Student: What are the two sequences we start from?

Tutor: The target is a DUF1343 domain-containing protein from a Poribacteria bacterium, and the binder is a 71-residue minibinder.
Target sequence: MIQLGLNLLLNEKRDIIKQRRVGLITNQTGVNENLERNTDLLSDFCNISALFSPEHGFFGSAQDGQKINSSIDKRHLIPIHSLYGDIRKPTQEMVDGLDMLIYDIQDIGSRFYTYISTLFLSMEIASECGIDFMVLDRPNPISGILVEGNILEPEFQSFIGAHPIPVRHGMTVGELAQLFKAETELDLSLIVVAMEGWNRSMWFDQTGLQWVPPSPNMPTVDTAVTYLGMCLIEGTNLSEGRGTTKPFEWIGAPWINGYNLVKRLNQLDLEGVLFRQIHFKPEFSKYAKEMCDGVQIHITDRVSAKPTEILLHLISAIIESYPDQFQFRSRFFNLLTGTDKIQEALLNNTPVAKISQSWQHKSEQFQKKRQAYLIY
Starting binder, our first baseline: MKFKLTLDEFLEFLKEDFKFYPDPQFEIRISEDGRRLFAKVSDPGGEFPYLVVGEYDEDDDKYDFDFEFPI

Co-folded model of the target and the binder:
Amino acid sequence: MIQLGLNLLLNEKRDIIKQRRVGLITNQTGVNENLERNTDLLSDFCNISALFSPEHGFFGSAQDGQKINSSIDKRHLIPIHSLYGDIRKPTQEMVDGLDMLIYDIQDIGSRFYTYISTLFLSMEIASECGIDFMVLDRPNPISGILVEGNILEPEFQSFIGAHPIPVRHGMTVGELAQLFKAETELDLSLIVVAMEGWNRSMWFDQTGLQWVPPSPNMPTVDTAVTYLGMCLIEGTNLSEGRGTTKPFEWIGAPWINGYNLVKRLNQLDLEGVLFRQIHFKPEFSKYAKEMCDGVQIHITDRVSAKPTEILLHLISAIIESYPDQFQFRSRFFNLLTGTDKIQEALLNNTPVAKISQSWQHKSEQFQKKRQAYLIY
Amino acid sequence: MKFKLTLDEFLEFLKEDFKFYPDPQFEIRISEDGRRLFAKVSDPGGEFPYLVVGEYDEDDDKYDFDFEFPI
Repeated sequence: MIQLGLNLLLNEKRDIIKQRRVGLITNQTGVNENLERNTDLLSDFCNISALFSPEHGFFGSAQDGQKINSSIDKRHLIPIHSLYGDIRKPTQEMVDGLDMLIYDIQDIGSRFYTYISTLFLSMEIASECGIDFMVLDRPNPISGILVEGNILEPEFQSFIGAHPIPVRHGMTVGELAQLFKAETELDLSLIVVAMEGWNRSMWFDQTGLQWVPPSPNMPTVDTAVTYLGMCLIEGTNLSEGRGTTKPFEWIGAPWINGYNLVKRLNQLDLEGVLFRQIHFKPEFSKYAKEMCDGVQIHITDRVSAKPTEILLHLISAIIESYPDQFQFRSRFFNLLTGTDKIQEALLNNTPVAKISQSWQHKSEQFQKKRQAYLIY
Repeated sequence: MKFKLTLDEFLEFLKEDFKFYPDPQFEIRISEDGRRLFAKVSDPGGEFPYLVVGEYDEDDDKYDFDFEFPI
């Protein structure tokens, strides 16, 4: 069993938070190994004066984030500020009177995941207001060894691509906070409470922790693995499997012949993955209530599989087989990839190996650069 | 990069980009001073919405849009 930053704070570092007025940035993942909530655990040791919750809210079910202070945690009588909707960054008014902001949210290891943006925006308001900022570190659930995918180009920076990092950055949120502070030269008192017993080669299922889905469409650790590539399906007219039981693992459309697509994909002999034909009918999202034909992506070896390249092979095969039916959601696809060059390359039938090779130099530079910010 | 679009271009973008959804619901609000735009695109099946924030630029009569994909 690993020890979370939350555990180390409570057991060994209480002096840092003693008598402080704290804002806690968290969601349903803010639990210890026994699924006890961080608010309950921390309330005996500091003054939690405000809660801040990103997308899906403090309980993981809320959809409406346009209002400040729309609810109160009845057990602790603490206001809950939504950071979802038209207010994504804590405001000066929300943090007024706080000594510290504490961030405690489980992320999934992918650049696309918007909690990274919540982290960075919260660090920014803390800097602007002279408030200390603490990260209670949690595992990268897909290991900290592997780095994969292109580096975001700065002009494509957005809420779904917060910083020029690879798709699979291989870092913990505490490590990302250190990188962000340094690269933006942010004037911030940053405290990262490190984990104990986690090492970079660990996958979430090796930590002894329970998986609490960080969002509704992230039901398992394997979803997080396929999401590294299959998130890009959102930028196309293909179903990414939302509205089904296998989001980001079932990919298809009504106009695909899944048998032929599976045959083509498996002939590529891609490492660590097998494809299987599946028919599905999404309950909502793209093609809701229509029968789709397509593929299930089976990760057979997490270490050798390269989901970012798997995505490129999938789209390339579909463009070739269905040139009249397939369409990019061009702007979304480019926001997700953080560049306009990958869509262009796919449309020009550039071999997948050349596409992935195009970012290899920058990936190697990132591998070297991240060393300065690694904790583990 | 940014989506820097006029309001009309943005409305057309939303319509085109969500054409693969059977019945998307659009909610668009603009602040009283015209400087902020909020858009919400939801699916009647109870799905989590796409959210968009726009910041108005007086110099070219466009908004800088930033999308939040549901996770």

Student: Where on the target does the binder sit?

Tutor: Its center is the target's F332, on a helix with R331, L335 and L336. The binder's F3, F13, F18, Y50, F67 and F69 all touch F332. Around it lie target loops: Q327 and R329, 283 to 288, 84 to 88, 155 to 160, and 215 to 217. Charge matters too: the binder's D17 pairs with the target's R329, D66 and E68 with R88, and R29 with D86. Structures and outcomes alike are a prediction model's opinion of the interface, not laboratory measurements.

Student: Take F20D + E68I first, one in a loop and one on strand 4. How does that variant do?

Tutor: It is computed to be unfavorable, so the baseline stays. F20 lay against the target's N237 and Q327; D20 loses both but keeps the backbone pairing with Y287. E68 had a salt bridge to R88, although the target's like-charged E55 was close. I68 gives up that bridge and rests on Y84, G85, R88 and F159. One likely factor is that small, charged D20 cannot replace the aromatic surface of F20, but the pair is not separated.

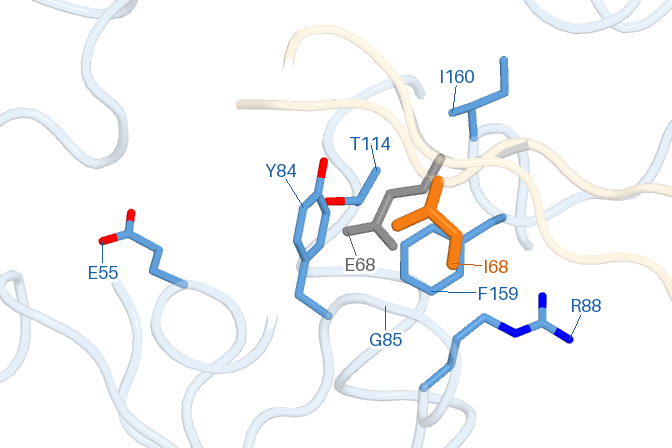
Close-up of E68I near the target's Y84, R88 and F159, with the old side chain gray, the new one orange and the target's residues blue. Only one of the repeated predictions is pictured each time, with dashes for its possible hydrogen bonds; the text counts only contacts that most of the models share.

Student: Next, D43M + F69V, both in loops?

Tutor: Predicted to be harmless: it scores about level, and the baseline is kept. D43 touched the target's F284 and its side chain hydrogen-bonded to the backbone of S285; M43 has no lasting contact. V69 still meets I160 and F332 but no longer reaches E234 or L336. Perhaps V69 suffices because it is still hydrophobic. The contacts don't show why the other losses cost so little.

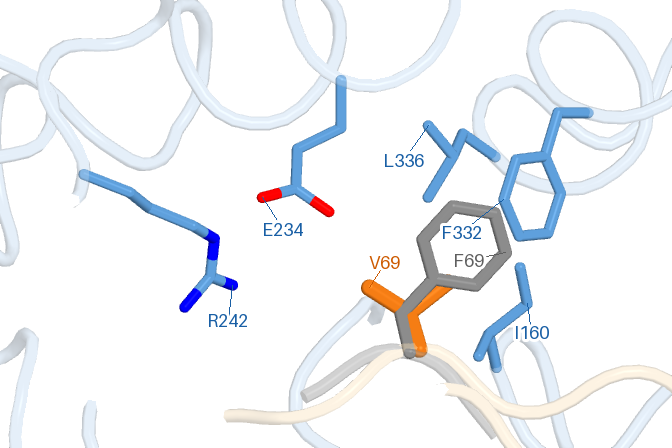
Close-up of F69V beside the target's I160, E234, F332 and L336.

Student: And D17K + G46S, on helix 1 and in a loop?

Tutor: This variant is predicted to be very harmful, and the model no longer places the binder with confidence. The baseline is unchanged. D17 formed a salt bridge with the target's R329, gave it a backbone hydrogen bond, and touched F332. G46 only grazed Q63. The likely problem is K17, which would set a positive charge against the positive R329, though G46S was not tested apart from it.

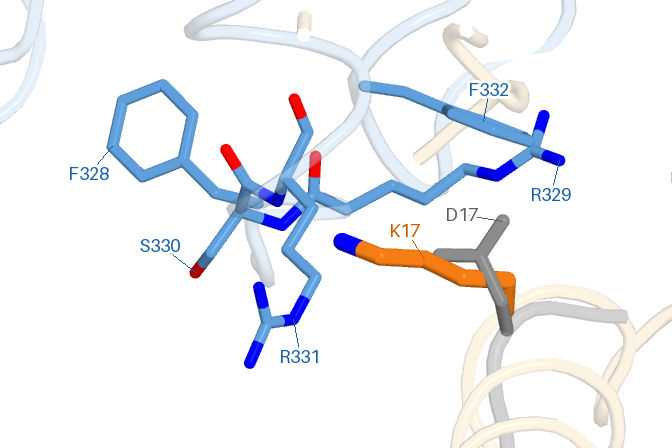
Close-up of D17K near the target's R329 and F332, with the variant laid onto the earlier design's pose.

Student: What about E47S + L51S, a loop position and one on strand 3?

Tutor: Computed to be unfavorable, so we keep the baseline. S47 actually gains: it hydrogen-bonds to the target's Q63 and rests on F284, where E47 had only slight contact. L51, however, lay against Y84 and G85, and S51 hardly meets them. The Y50 hydrogen bond to E234 also disappears. A plausible reason is that small, polar S51 gives up hydrophobic contact.

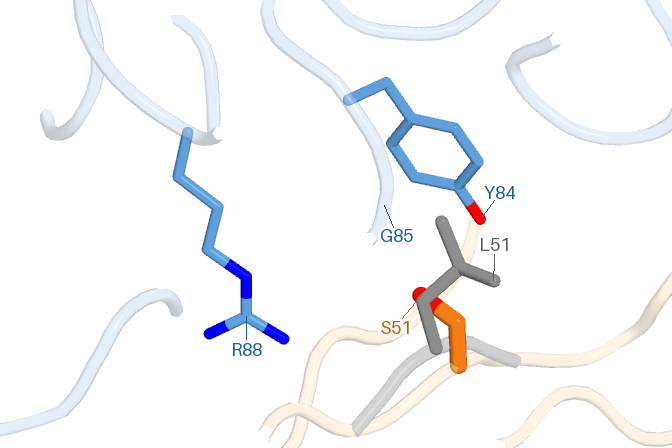
Close-up of L51S beside the target's Y84, G85 and R88.

Student: Now F20W alone, in the loop after helix 1?

Tutor: That one is predicted to be helpful, and it becomes the new baseline. W20 keeps F20's contacts with the target's N237 and Q327 and its backbone pairing with Y287, then adds side-chain contact with Y287 and R329. The larger aromatic ring probably covers more of this surface. With only one substitution, the predicted gain belongs to W20.

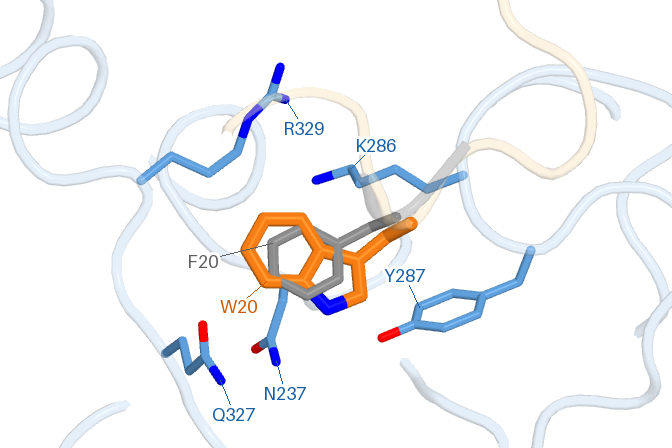
Close-up of F20W among the target's N237, Y287, Q327 and R329.

Student: How does V53W + E68D fare, on strands 3 and 4?

Tutor: It is computed to be favorable, and it is carried forward. V53 touched the target's D86 and R88; W53 keeps both, adds F159, and hydrogen-bonds to the backbone of G85. D68 loses E68's salt bridge to R88 and its contact with Y84, keeping only F159. R36 also loses its hydrogen bond to the backbone of D86. The larger, aromatic W53 may outweigh those losses, but the two substitutions came together.

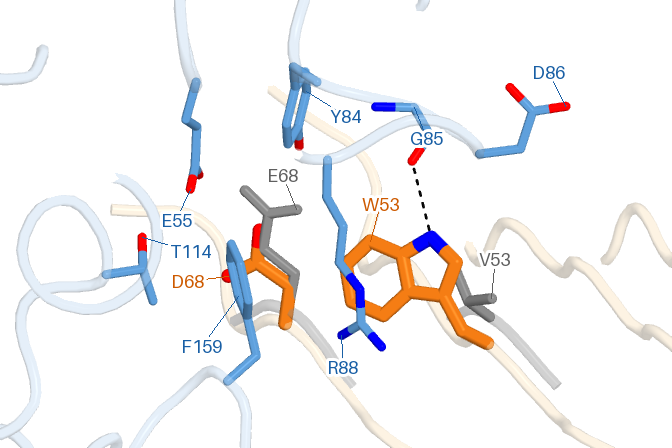
Close-up of E68D and V53W around the target's G85, D86, R88 and F159.

Student: And E47Q by itself, in the loop before strand 3?

Tutor: Harmless, by the prediction: there is no real change, and the baseline stands. E47 had only a faint contact with the target's P216, and Q47 has no lasting one. With so little contact to lose, a neutral result is unsurprising.

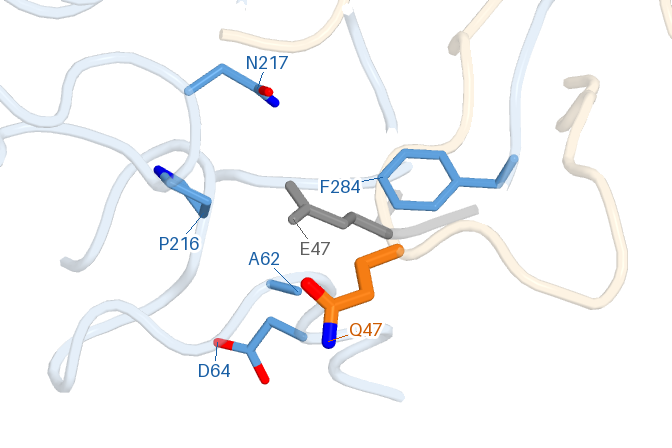
Close-up of E47Q near the target's P216 and F284.

Student: Then M1F + F18H + F67Y, spread over a loop, helix 1 and strand 4?

Tutor: Computed to be strongly unfavorable; the binder's pose shifts, and the baseline is retained. M1 shared a backbone pairing with the target's E155, which F1 loses. F18 lay on F332, while H18 has only slight contact with R329. Y67 keeps F332 and adds L335. F13 and D17 also come away from F332. Swapping hydrophobic F18 for the more polar H18 may be part of the trouble, but three substitutions moved at once.

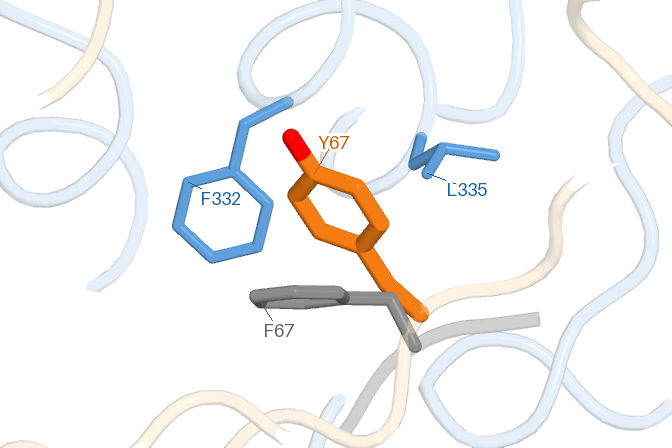
Close-up of F67Y beside the target's F332 and L335.

Student: What does F13V + E16A do, both on helix 1?

Tutor: It is predicted to be harmful, so the baseline remains. F13 covered the target's R331 and F332; V13 reaches only R331. Position 16 has no lasting contact before or after. The salt bridge from D17 to R329 is lost as well. The smaller, non-aromatic V13 is the likelier cause, though the pair was not split.

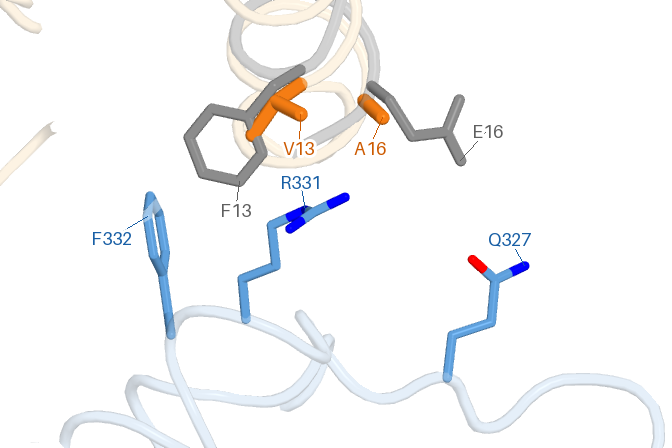
Close-up of F13V and E16A near the target's R331 and F332.

Student: K2V + I71Q next, close to the two ends of the chain?

Tutor: This variant is computed to be favorable and becomes the baseline. V2 keeps K2's contact with the target's F156 and its backbone hydrogen bond to R331, but leaves E155. Q71 gives up E55, Y113 and Y115, stays on S215, and gains a backbone hydrogen bond to N217. Y50 now hydrogen-bonds to R329. Polar Q71 may suit the polar S215 and N217, but the contacts do not settle where the gain comes from.

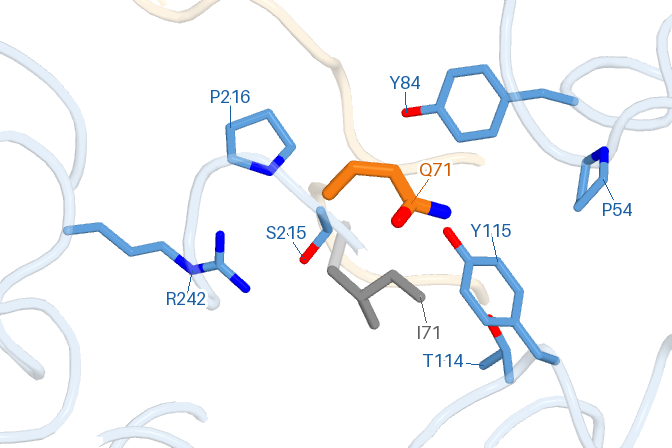
Close-up of I71Q near the target's Y115, S215 and P216.

Student: And F3Y + Y50Q, in a loop and on strand 3?

Tutor: Predicted to be very harmful, so the baseline holds. Y3 stays on the target's R331 and L335 and hydrogen-bonds to the backbone of R331, but loses F332. Q50 keeps Y50's hydrogen bond to R329 and its contact with F332. Losing aromatic contact with F332 may hurt, yet these modest changes don't explain so large a drop.

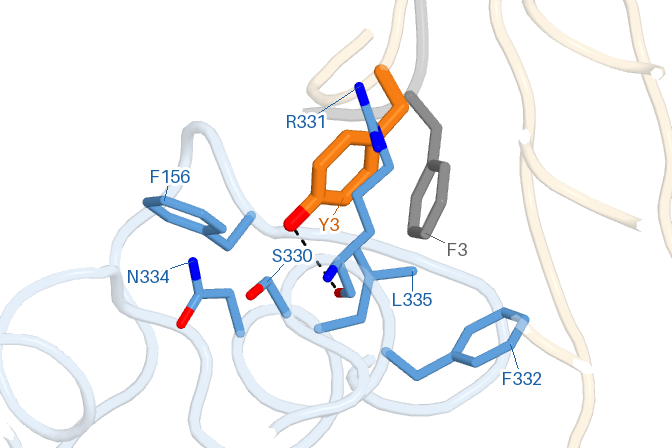
Close-up of F3Y near the target's R331, F332 and L335.

Student: How about P44K + D66V + Q71S, in two loops and on strand 4?

Tutor: Computed to be strongly unfavorable, with a shifted pose; the baseline is kept. K44 loses a faint contact with the target's F284. D66 had a salt bridge to R88, a hydrogen bond to the backbone of F159, and contact with S158; V66 has only slight contact with R88. S71 trades S215 and N217 for E55, Y113 and R242. Uncharged V66 cannot pair with R88, a likely contributor, but the three effects are not separated.

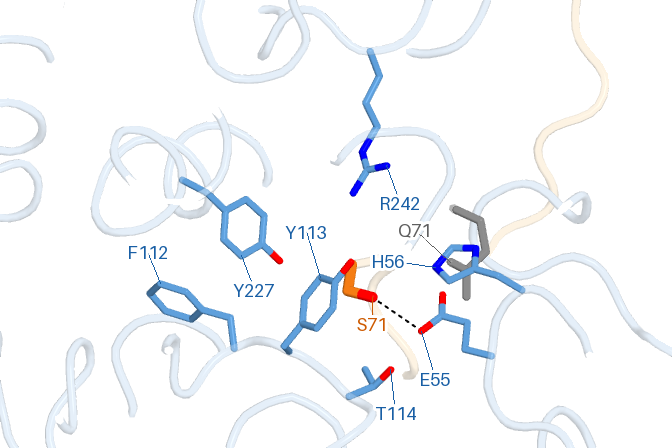
Close-up of Q71S near the target's E55, Y113 and R242, with the old binder laid onto the new pose.

Student: And M1N + E47R + P49T, in two loops and on strand 3?

Tutor: It is predicted to be helpful and becomes the baseline. N1, like M1, has only slight contact with the target's E155. R47 hydrogen-bonds to the backbone of E283 and rests on F284. T49 loses P49's backbone hydrogen bond to Y84 and most of its contact there. D43 also loses its bond to the backbone of S285. Long, polar R47 probably helps by reaching E283, but no variant isolates it.

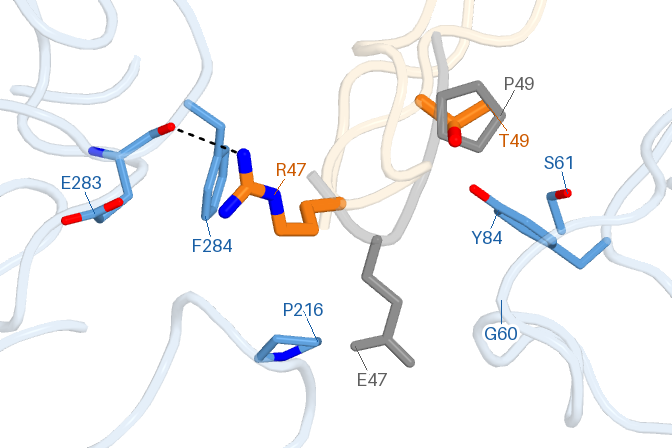
Close-up of E47R and P49T near the target's Y84, E283 and F284.

Student: Which design finishes as the overall best?

Tutor: That last variant, computed to be far more favorable than the start. It carries M1N, K2V, F20W, E47R, P49T, V53W, E68D and I71Q.
Final binder: NVFKLTLDEFLEFLKEDFKWYPDPQFEIRISEDGRRLFAKVSDPGGRFTYLVWGEYDEDDDKYDFDFDFPQ

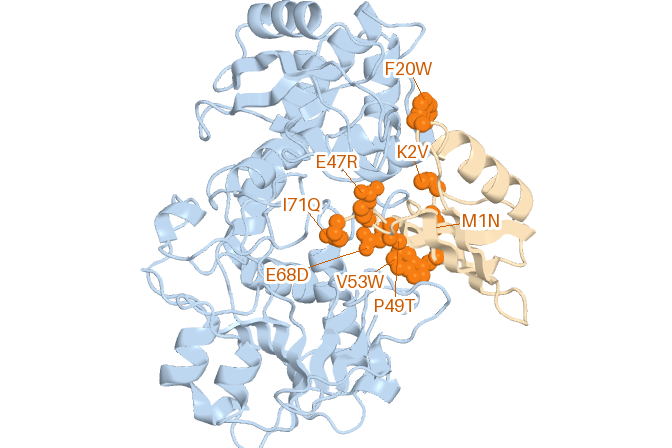
The whole final complex, target pale blue and binder pale orange, with the side chains that differ from the start shown as orange spheres.

Student: So what does this target want from a binder?

Tutor: The predictions favor a hydrophobic, largely aromatic cluster over the target's F332: F at 3, 13, 18 and 67, with Y at 50. Every variant that altered one of these did worse, though always in company, so no single position is proven essential. Position 69 looks more forgiving, since V there was harmless alongside D43M.

At 20, a large aromatic is favored, and W has the clearest support because it was tested alone. W at 53 and L at 51 look suited to the loop around G85, with less certainty.

Acidic residues belong opposite the target's arginines: D17 facing R329 and D66 facing R88. Avoid a positive charge at 17 or an uncharged side chain at 66, remembering that both were tested with other substitutions. At 68, D came with a gain and I with a loss, so an acid seems the safer choice, even without the salt bridge to R88.

At the edges, 47 tolerates Q, and R looks promising for reaching E283. Q at 71 came with a gain and S with a large loss, neither isolated. Above all, avoid shrinking the aromatic residues or reversing the charges that face the arginines.